User: What chemical problem does this site pose? The target is a nuclear transport factor 2 family protein from Alphaproteobacteria.

Target sequence: MYDHSISVEDRAEITELYARYCQYADLCDGEKWAGCFAEDGVFSPSLGPGAGNTYRGREALAGFIAAPERVPLENRHWNTALTLERVGADVSAVCYAFLLRVAGVETPQILGSVTYRDLLTKESGSWRFKERRPTKDS

Starting minibinder: SEEEDNNVDESLLTPDERIALRARKNRRVRDRLIQQQLDQIQAETGIVDDQTVKEVKESFIYG

Co-folded model of the target and the binder:
């Protein structure tokens, strides 16, 4: 059910956070992508480069997304179907996502389907990822 | 070419040209890493079939 304890303003800001995350990831922009996370934010990929590792803090996160094998603008992150639930001062989120290959192809190709389970926190007046946990959909 | 890309003065490029240059360089890095993994599997098992190639390539896709 819709969680009325989360304000419309917070929902709008969180929606923008998800949009920025996707665009900065597609650009492989280390600083901007890592800035989507809290200072002690955690990303725990279960697939792709770095699967099984935990990246904690903005330096590690920036290095992960700006890694030399990542090709800018080759792919497109789409996060959608976002649901939010209040957890104390934080917000728990689930969203569906898919990754498309868009460079070097006649038609965009679906590379995979992912479910993200996220914990969001407000740090210095801005919503940011405290934890983000992708799981490949089978 | 890789030599041409390595000799580019990036201060002379537009932002879009820098992104394109980075994309070309990083694709070469990715292709080398894929080949290194396939070479290691060949050395360890003696067998690299089409399914293995597909699985290795796919391991570089998600983030």
């Amino acid at each position: 059910m819709y969680d009325h304890s989360i304000s419309v303003e917070d929902r709008a800001e969180i929606t923008e956070l998800y949009a920025r995350y996707c665009q900065y990831a597609d650009l492989c922009d280390g600083e901007k992508w890592a800035g989507c996370f809290a200072e002690d934010g955690v990303f725990s990929p279960s697939l792709g480069p770095g699967a099984g590792n935990t990246y904690r803090g903005r330096e590690a996160l920036a290095g992960f997304i700006a890694a030399p094998e990542r090709v800018p603008l080759e792919n497109r992150h789409w996060n959608t179907a976002l649901t939010l639930e209040r957890v104390g001062a934080d917000v728990s989120a689930v969203c569906y996502a898919f990754l498309l290959r868009v460079a070097g192809v006649e038609t965009p190709q679906i590379l995979g389907s992912v479910t993200y389970r996220d914990l969001l926190t407000k740090e210095s007046g801005s919503w940011r990822f405290k934890e983000r946990r992708p799981t490949k959909d089978s | 070419s890789e030599e041409e890309d390595n000799n580019v003065d990036e201060s002379l490029l537009t932002p879009d040209e820098r992104i394109a240059l980075r994309a070309r360089k990083n694709r070469r890095v990715r292709d080398r890493l894929i080949q290194q993994q396939l070479d290691q599997i060949q050395a360890e098992t003696g067998i690299v079939d089409d399914q293995t190639v597909k699985e290795v390539k796919e391991s570089f896709i998600y983030g």

Advisor: The site mixes nonpolar side chains with charged ones and exposed loop backbone, so a binder must cover greasy surface while satisfying the polar groups beside it. All structures and binding effects here are computed, and none of these binders has been made or measured. Each trial mutates the reference, the best binder so far.

User: The first trial puts asparagine in place of Arg30 and valine in place of Phe60. Arg30 touches target Glu69 and forms a salt bridge with Glu74, near Arg101; Phe60 grazes target Pro49 and Glu69. What happens?

Advisor: Predicted affinity is lower. Asn30 hydrogen-bonds to the target's Glu69 backbone and touches Val71, while Val60 has no lasting contact. Losing the salt bridge may matter, though neither mutation is isolated.

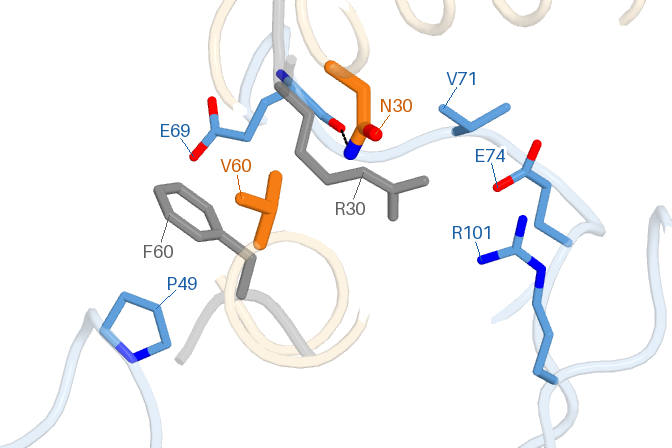
Asparagine in place of Arg30 and valine in place of Phe60, with old side chains gray, new ones orange, and target residues, including Glu69 and Glu74, blue. In every panel, a dashed line is a polar contact in that particular model; the text follows the consensus of the predictions, so the two can differ.

User: What about proline in place of Ala23, which brushes target Val71 and Pro72?

Advisor: It is predicted to bind far worse, and no reliable bound structure emerges. Proline lacks a backbone amide hydrogen and probably disturbs the binder's second helix, where this position sits.

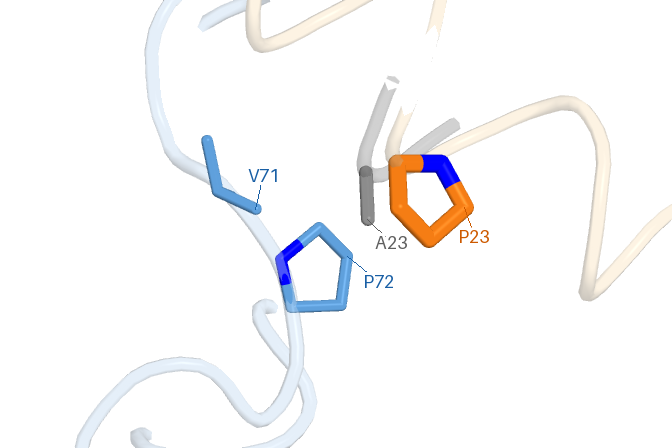
Proline in place of Ala23, beside target Val71 and Pro72.

User: And serine in place of Asn26? This helix residue touches target Pro68 and Val71 and hydrogen-bonds to the Arg70 backbone.

Advisor: Predicted binding is improved, and Ser26 enters the reference. It bonds to the target backbone at both Pro68 and Arg70 and still touches Val71. Binder Ile19 and Ala23 now rest on target Pro72, suggesting that the shorter side chain lets the helix settle closer.

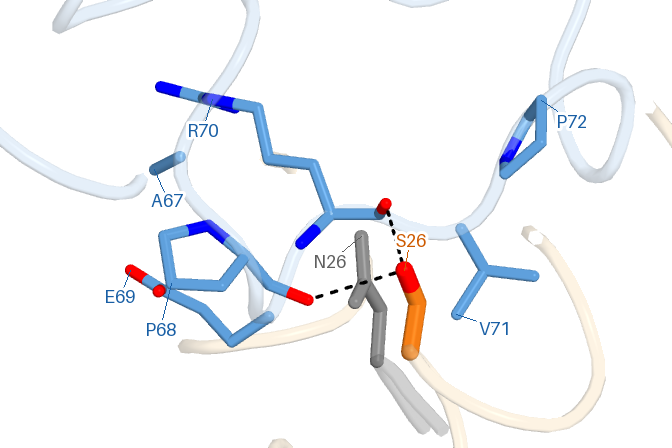
Serine in place of Asn26, near target Pro68, Arg70 and Val71.

User: Next come tryptophan in place of Arg27 and arginine in place of Tyr62. Arg27 touches target Val71 and pairs with Glu74; Tyr62, in the binder's tail, lies against target Leu47, Gly48 and Leu111.

Advisor: The pair is computed to be unfavorable. Trp27 keeps target Val71 but loses the salt bridge, and Arg62 retains only target Leu111. Either the missing charge pair or the thinner nonpolar packing could be responsible.

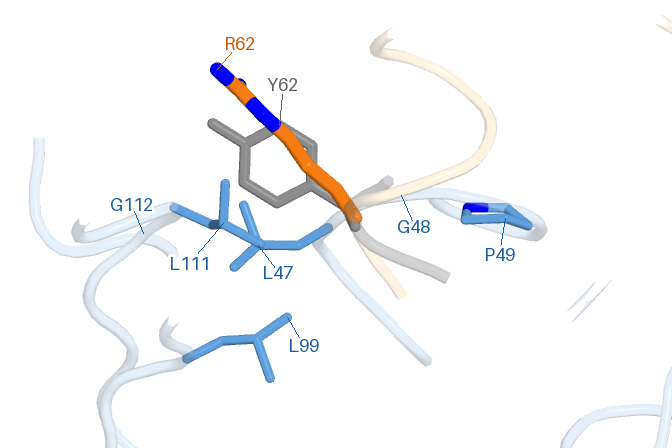
Arginine in place of Tyr62, near target Leu47, Gly48 and Leu111.

User: What does glutamine in place of Arg27 do alone, starting from those contacts with target Val71 and Glu74?

Advisor: Predicted binding is reduced. Gln27 only skims target Val71, and binder Ile19, Arg22 and Ala23 lose their hold on target Pro72. A neutral amide cannot form the salt bridge, which may help seat the whole helix.

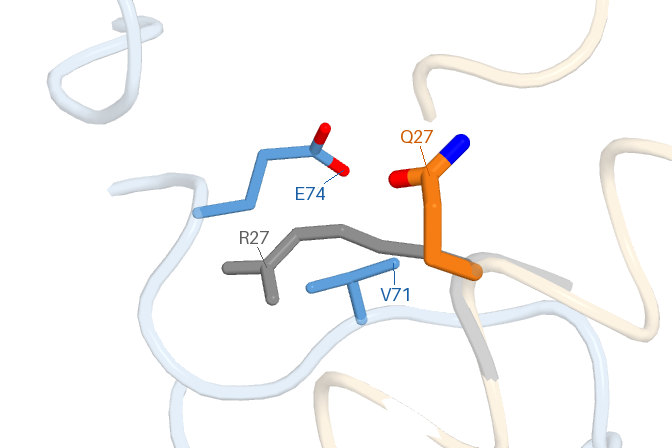
Glutamine in place of Arg27, beside target Val71 and Glu74.

User: How about tyrosine in place of Arg22, a helix residue resting on target Pro72?

Advisor: The predicted effect is strongly negative. The binder has no dependable placement, so contacts cannot explain why. Perhaps a rigid ring fits poorly where arginine can bend.

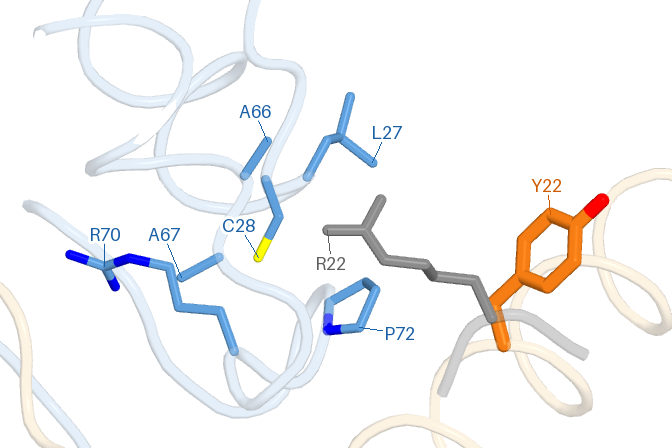
Tyrosine in place of Arg22, near target Cys28 and Pro72.

User: And glutamate in place of Ile19, which lies against target Pro72 and Leu73?

Advisor: Predicted affinity is much lower. Glu19 hardly reaches target Leu73, binder Ala23 leaves target Pro72, and binder Arg27 loses its salt bridge. A carboxylate is costly to pull out of water, and this nonpolar patch probably offers little in return.

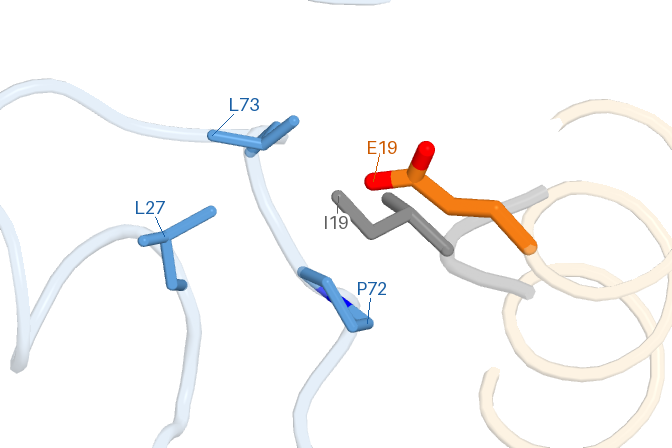
Glutamate in place of Ile19, beside target Pro72 and Leu73.

User: Take leucine in place of Ala23 with methionine in place of Phe60. In the reference, Ala23 touches target Pro72, and Phe60, on the third helix, touches target Glu69.

Advisor: This design is predicted to bind far worse and yields no trustworthy complex. Leucine may sit awkwardly on the target loop, or the aromatic ring may be missed; the trial cannot separate the two.

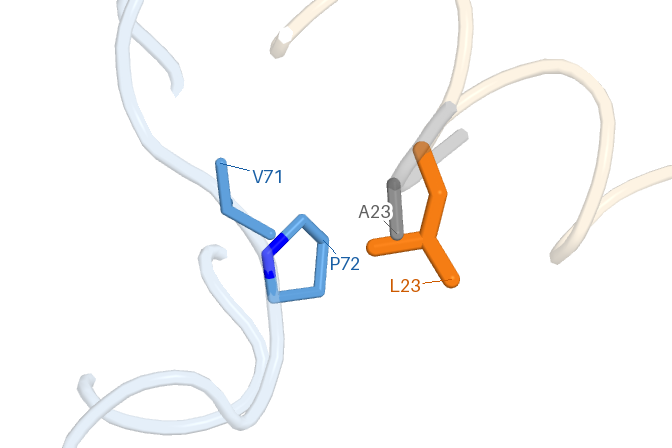
Leucine in place of Ala23, beside target Val71 and Pro72.

User: What about isoleucine in place of Ala23, at target Pro72, with aspartate in place of Gly63, whose backbone hydrogen-bonds to target Arg70?

Advisor: The predicted effect is positive, and both mutations join the reference. Ile23 stays on target Pro72. Asp63 bonds through its backbone to target Tyr21, His77 and Tyr116, hydrogen-bonds to Ser46, and touches Leu47 and Pro134. Binder Tyr62 gains target Ala25, although binder Ser26 loses its bonds to the target backbone. A better anchored tail could explain the gain, but isoleucine may contribute too.

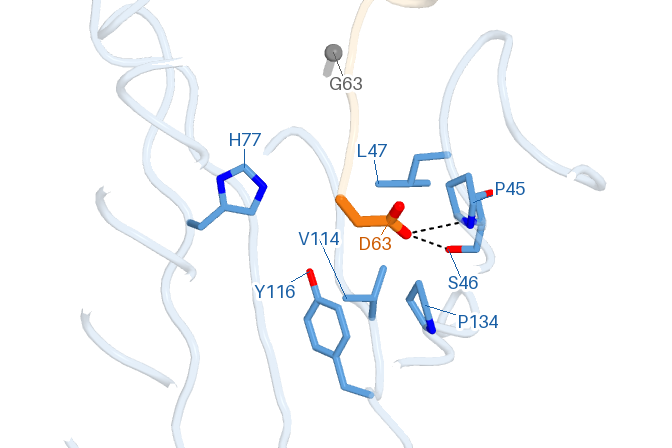
Aspartate in place of Gly63, with the old binder laid onto the new pose, near target Ser46, His77 and Tyr116.

User: Now consider leucine in place of Arg22 and lysine in place of Ile61. Arg22 touches target Pro72 and bonds to the Cys28 backbone; Ile61 contacts target Leu47 and Leu111.

Advisor: Predicted binding is greatly reduced, with no credible docked arrangement. Leucine's side chain cannot donate a hydrogen bond, and lysine brings charge to a nonpolar spot, so either could be at fault.

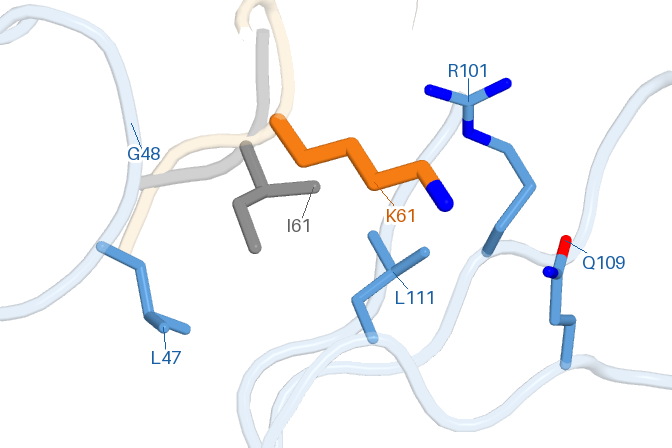
Lysine in place of Ile61, near target Leu47 and Leu111.

User: And leucine in place of Arg30 with valine in place of Ile61? Arg30 touches target Glu69 and Val71 and pairs with Glu74; Ile61 touches target Leu47 and Leu111.

Advisor: Together they are computed to be highly unfavorable. Leu30 keeps only target Glu69. Val61 holds target Leu111 and trades Leu47 for a backbone bond with Gly48, while binder Tyr62 lets go of target Ala25. The lost salt bridge and the rearranged tail are both plausible causes.

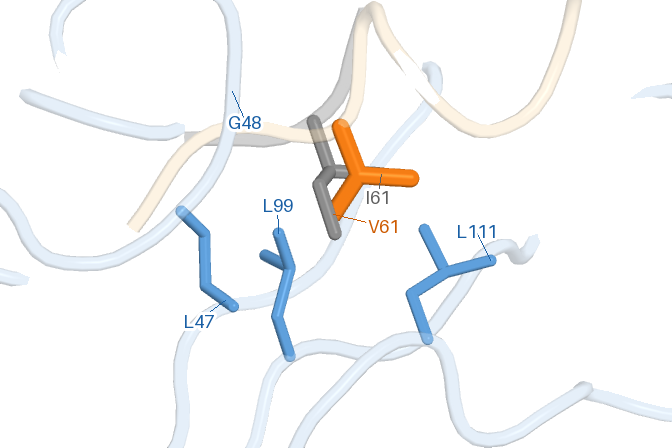
Valine in place of Ile61, near target Leu47, Gly48 and Leu111.

User: What follows from asparagine in place of Arg27 and serine in place of Asp63? Arg27 meets target Val71 and Glu74, and Asp63 bonds to target Tyr21, Ser46, His77 and Tyr116.

Advisor: Predicted affinity is far lower, and the binder's position is uncertain. Removing the charge at position 27 probably hurts, as with glutamine, but serine's share is unknown.

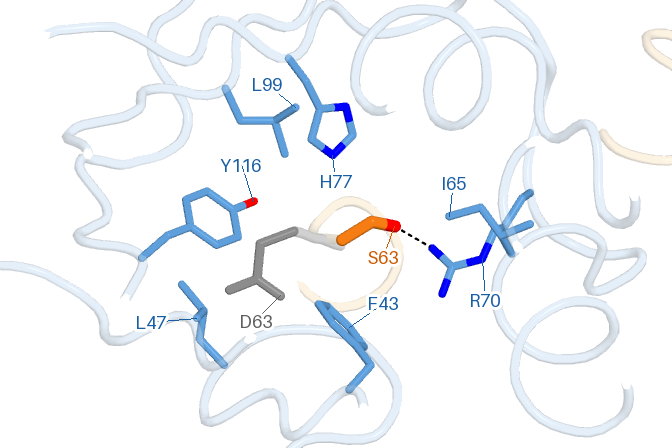
Serine in place of Asp63, near target Leu47, His77 and Tyr116.

User: How about asparagine in place of Ile61, at target Leu47 and Leu111, and methionine in place of Asp63, at those same hydrogen bonds?

Advisor: Predicted binding is essentially unchanged, so the reference stays. Asn61 bonds to target Asn75 and Arg101, while Met63 lies against target Pro49, Glu69 and Arg70. Binder Ser26 also recovers its bonds to the target backbone. The new contacts seem to offset those lost.

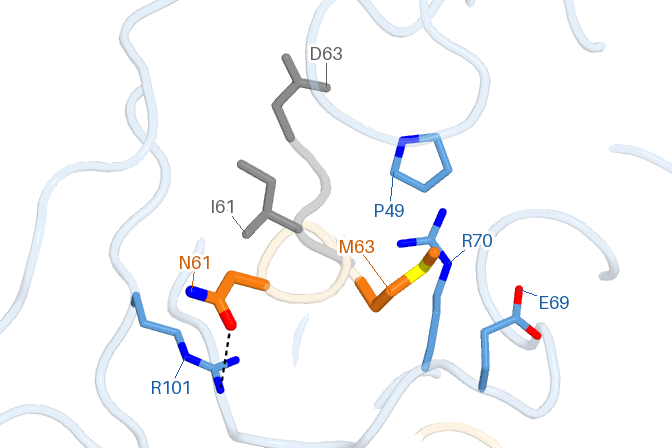
Methionine in place of Asp63 and asparagine in place of Ile61, with the old binder laid onto the new pose, near target Pro49, Glu69, Arg70 and Arg101.

User: And phenylalanine in place of Asp63, which touches target Leu47 and Pro134 besides making its hydrogen bonds?

Advisor: It is predicted to bind better and becomes the reference. Phe63 nestles among target Leu47, Leu99, Gly112 and Val114, and its backbone still bonds to His77 and Tyr116. The ring probably buries nonpolar surface that aspartate suits poorly, while those backbone bonds need no acidic side chain.

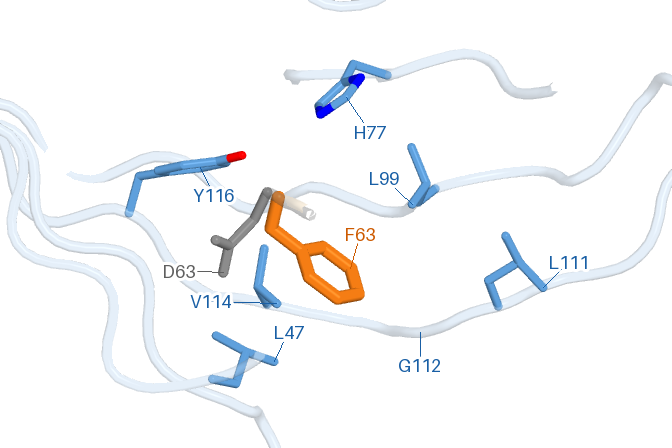
Phenylalanine in place of Asp63, among target Leu47, Leu99, Gly112 and Val114.

User: What of asparagine in place of Arg30 with phenylalanine in place of Ile61? Arg30 still meets target Glu69, Val71 and Glu74, and Ile61 now touches only target Leu111.

Advisor: The predicted effect is negative. Asn30 touches target Glu69 and bonds to its backbone, and Phe61 stays on target Leu111. Both trials with Asn30 give up the salt bridge, making it a likely cause, though each carries another mutation.

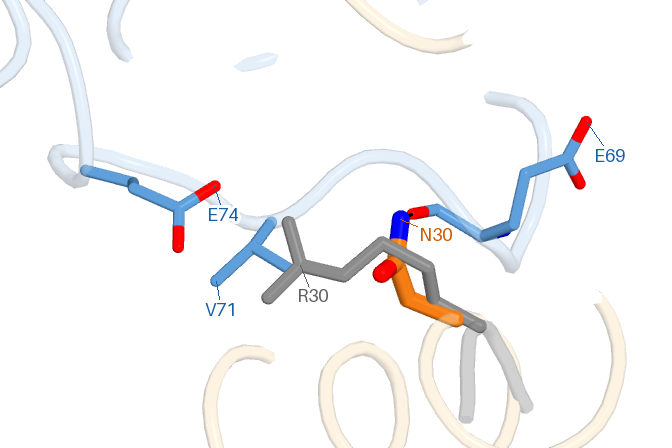
Asparagine in place of Arg30, near target Glu69, Val71 and Glu74.

User: Next are leucine in place of Ile23, which touches target Pro72, and asparagine in place of Phe63, which contacts target Leu47, Leu99, Gly112 and Val114.

Advisor: Predicted binding is sharply reduced, leaving no reliable contacts to inspect. A small amide is probably a poor substitute for the ring in that nonpolar pocket, and leucine branches differently from isoleucine, which may also matter.

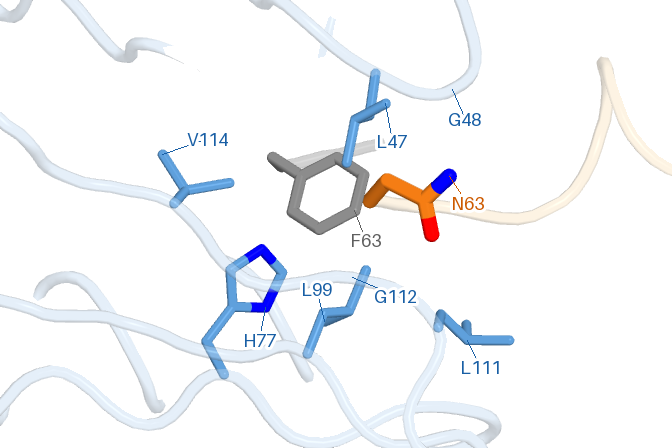
Asparagine in place of Phe63, near target Leu47, Leu99 and Val114.

User: From the same contacts, what if leucine in place of Ile23 comes with arginine in place of Phe63?

Advisor: That pair is also predicted to bind far worse, without a convincing bound structure. Burying a charge would be costly. Yet every design with Leu23 fares badly, so position 63 cannot take the blame alone.

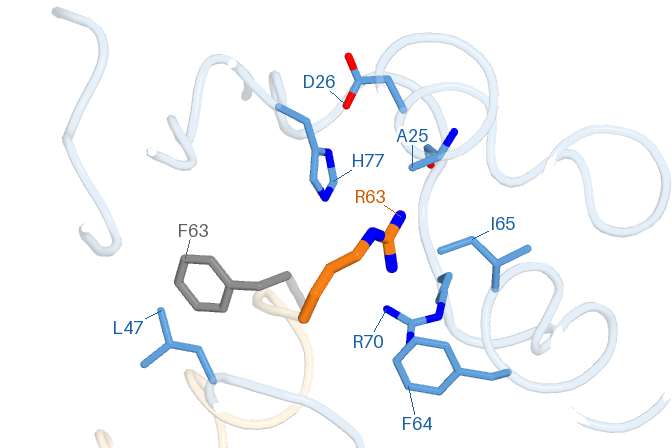
Arginine in place of Phe63, near target Asp26, Leu47 and His77.

User: And tyrosine in place of Arg30, which lies on target Glu69 and Val71 and pairs with Glu74?

Advisor: The mutation is computed to be very unfavorable, and no clear binding mode appears. Arginine's reach and positive charge seem to suit this spot, even with the like charge of target Arg101 nearby.

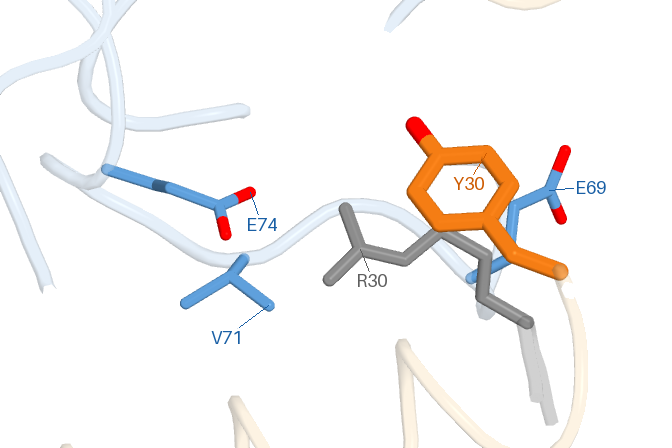
Tyrosine in place of Arg30, near target Glu69, Val71 and Glu74.

User: Which design is best overall?

Advisor: The one with isoleucine in place of Ala23, serine in place of Asn26 and phenylalanine in place of Gly63. It is predicted to bind far better than the start, and its interface is modelled with confidence.

Final sequence: SEEEDNNVDESLLTPDERIALRIRKSRRVRDRLIQQQLDQIQAETGIVDDQTVKEVKESFIYF

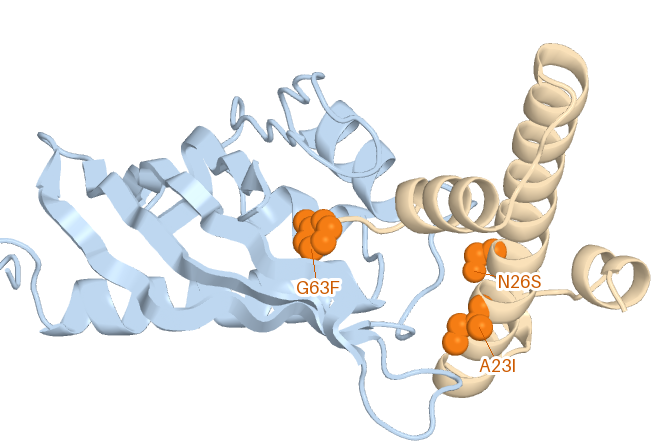
The final complex, with the target pale blue, the binder pale orange and side chains that differ from the start as orange spheres.

User: So what does this target want from a binder?

Advisor: The predictions favor a helix lying along the target loop from Pro68 to Glu74. Binder Ile19, Arg22 and Ile23 cover target Pro72, and a small serine at binder position 26 sits against target Val71. Binder Arg27 and Arg30 both pair with target Glu74, while binder Val29 and Leu33, never varied, rest on target Glu69.

In the tail, the predictions favor aromatic side chains. Binder Tyr62 lies against target Ala25, Pro49, Ile65, Arg70 and His77. Binder Phe63 fills the pocket at target Leu47, Leu99 and Val114, with its backbone bonded to His77 and Tyr116. Binder Ile61 touches target Leu111, though what it needs is less clear.

The predictions argue against glutamate at binder position 19, tyrosine at 22, proline at 23 and neutral replacements for Arg27 or Arg30. Leucine at 23, arginine at 62, and serine, asparagine or arginine at 63 also look risky, although they appear only alongside other mutations.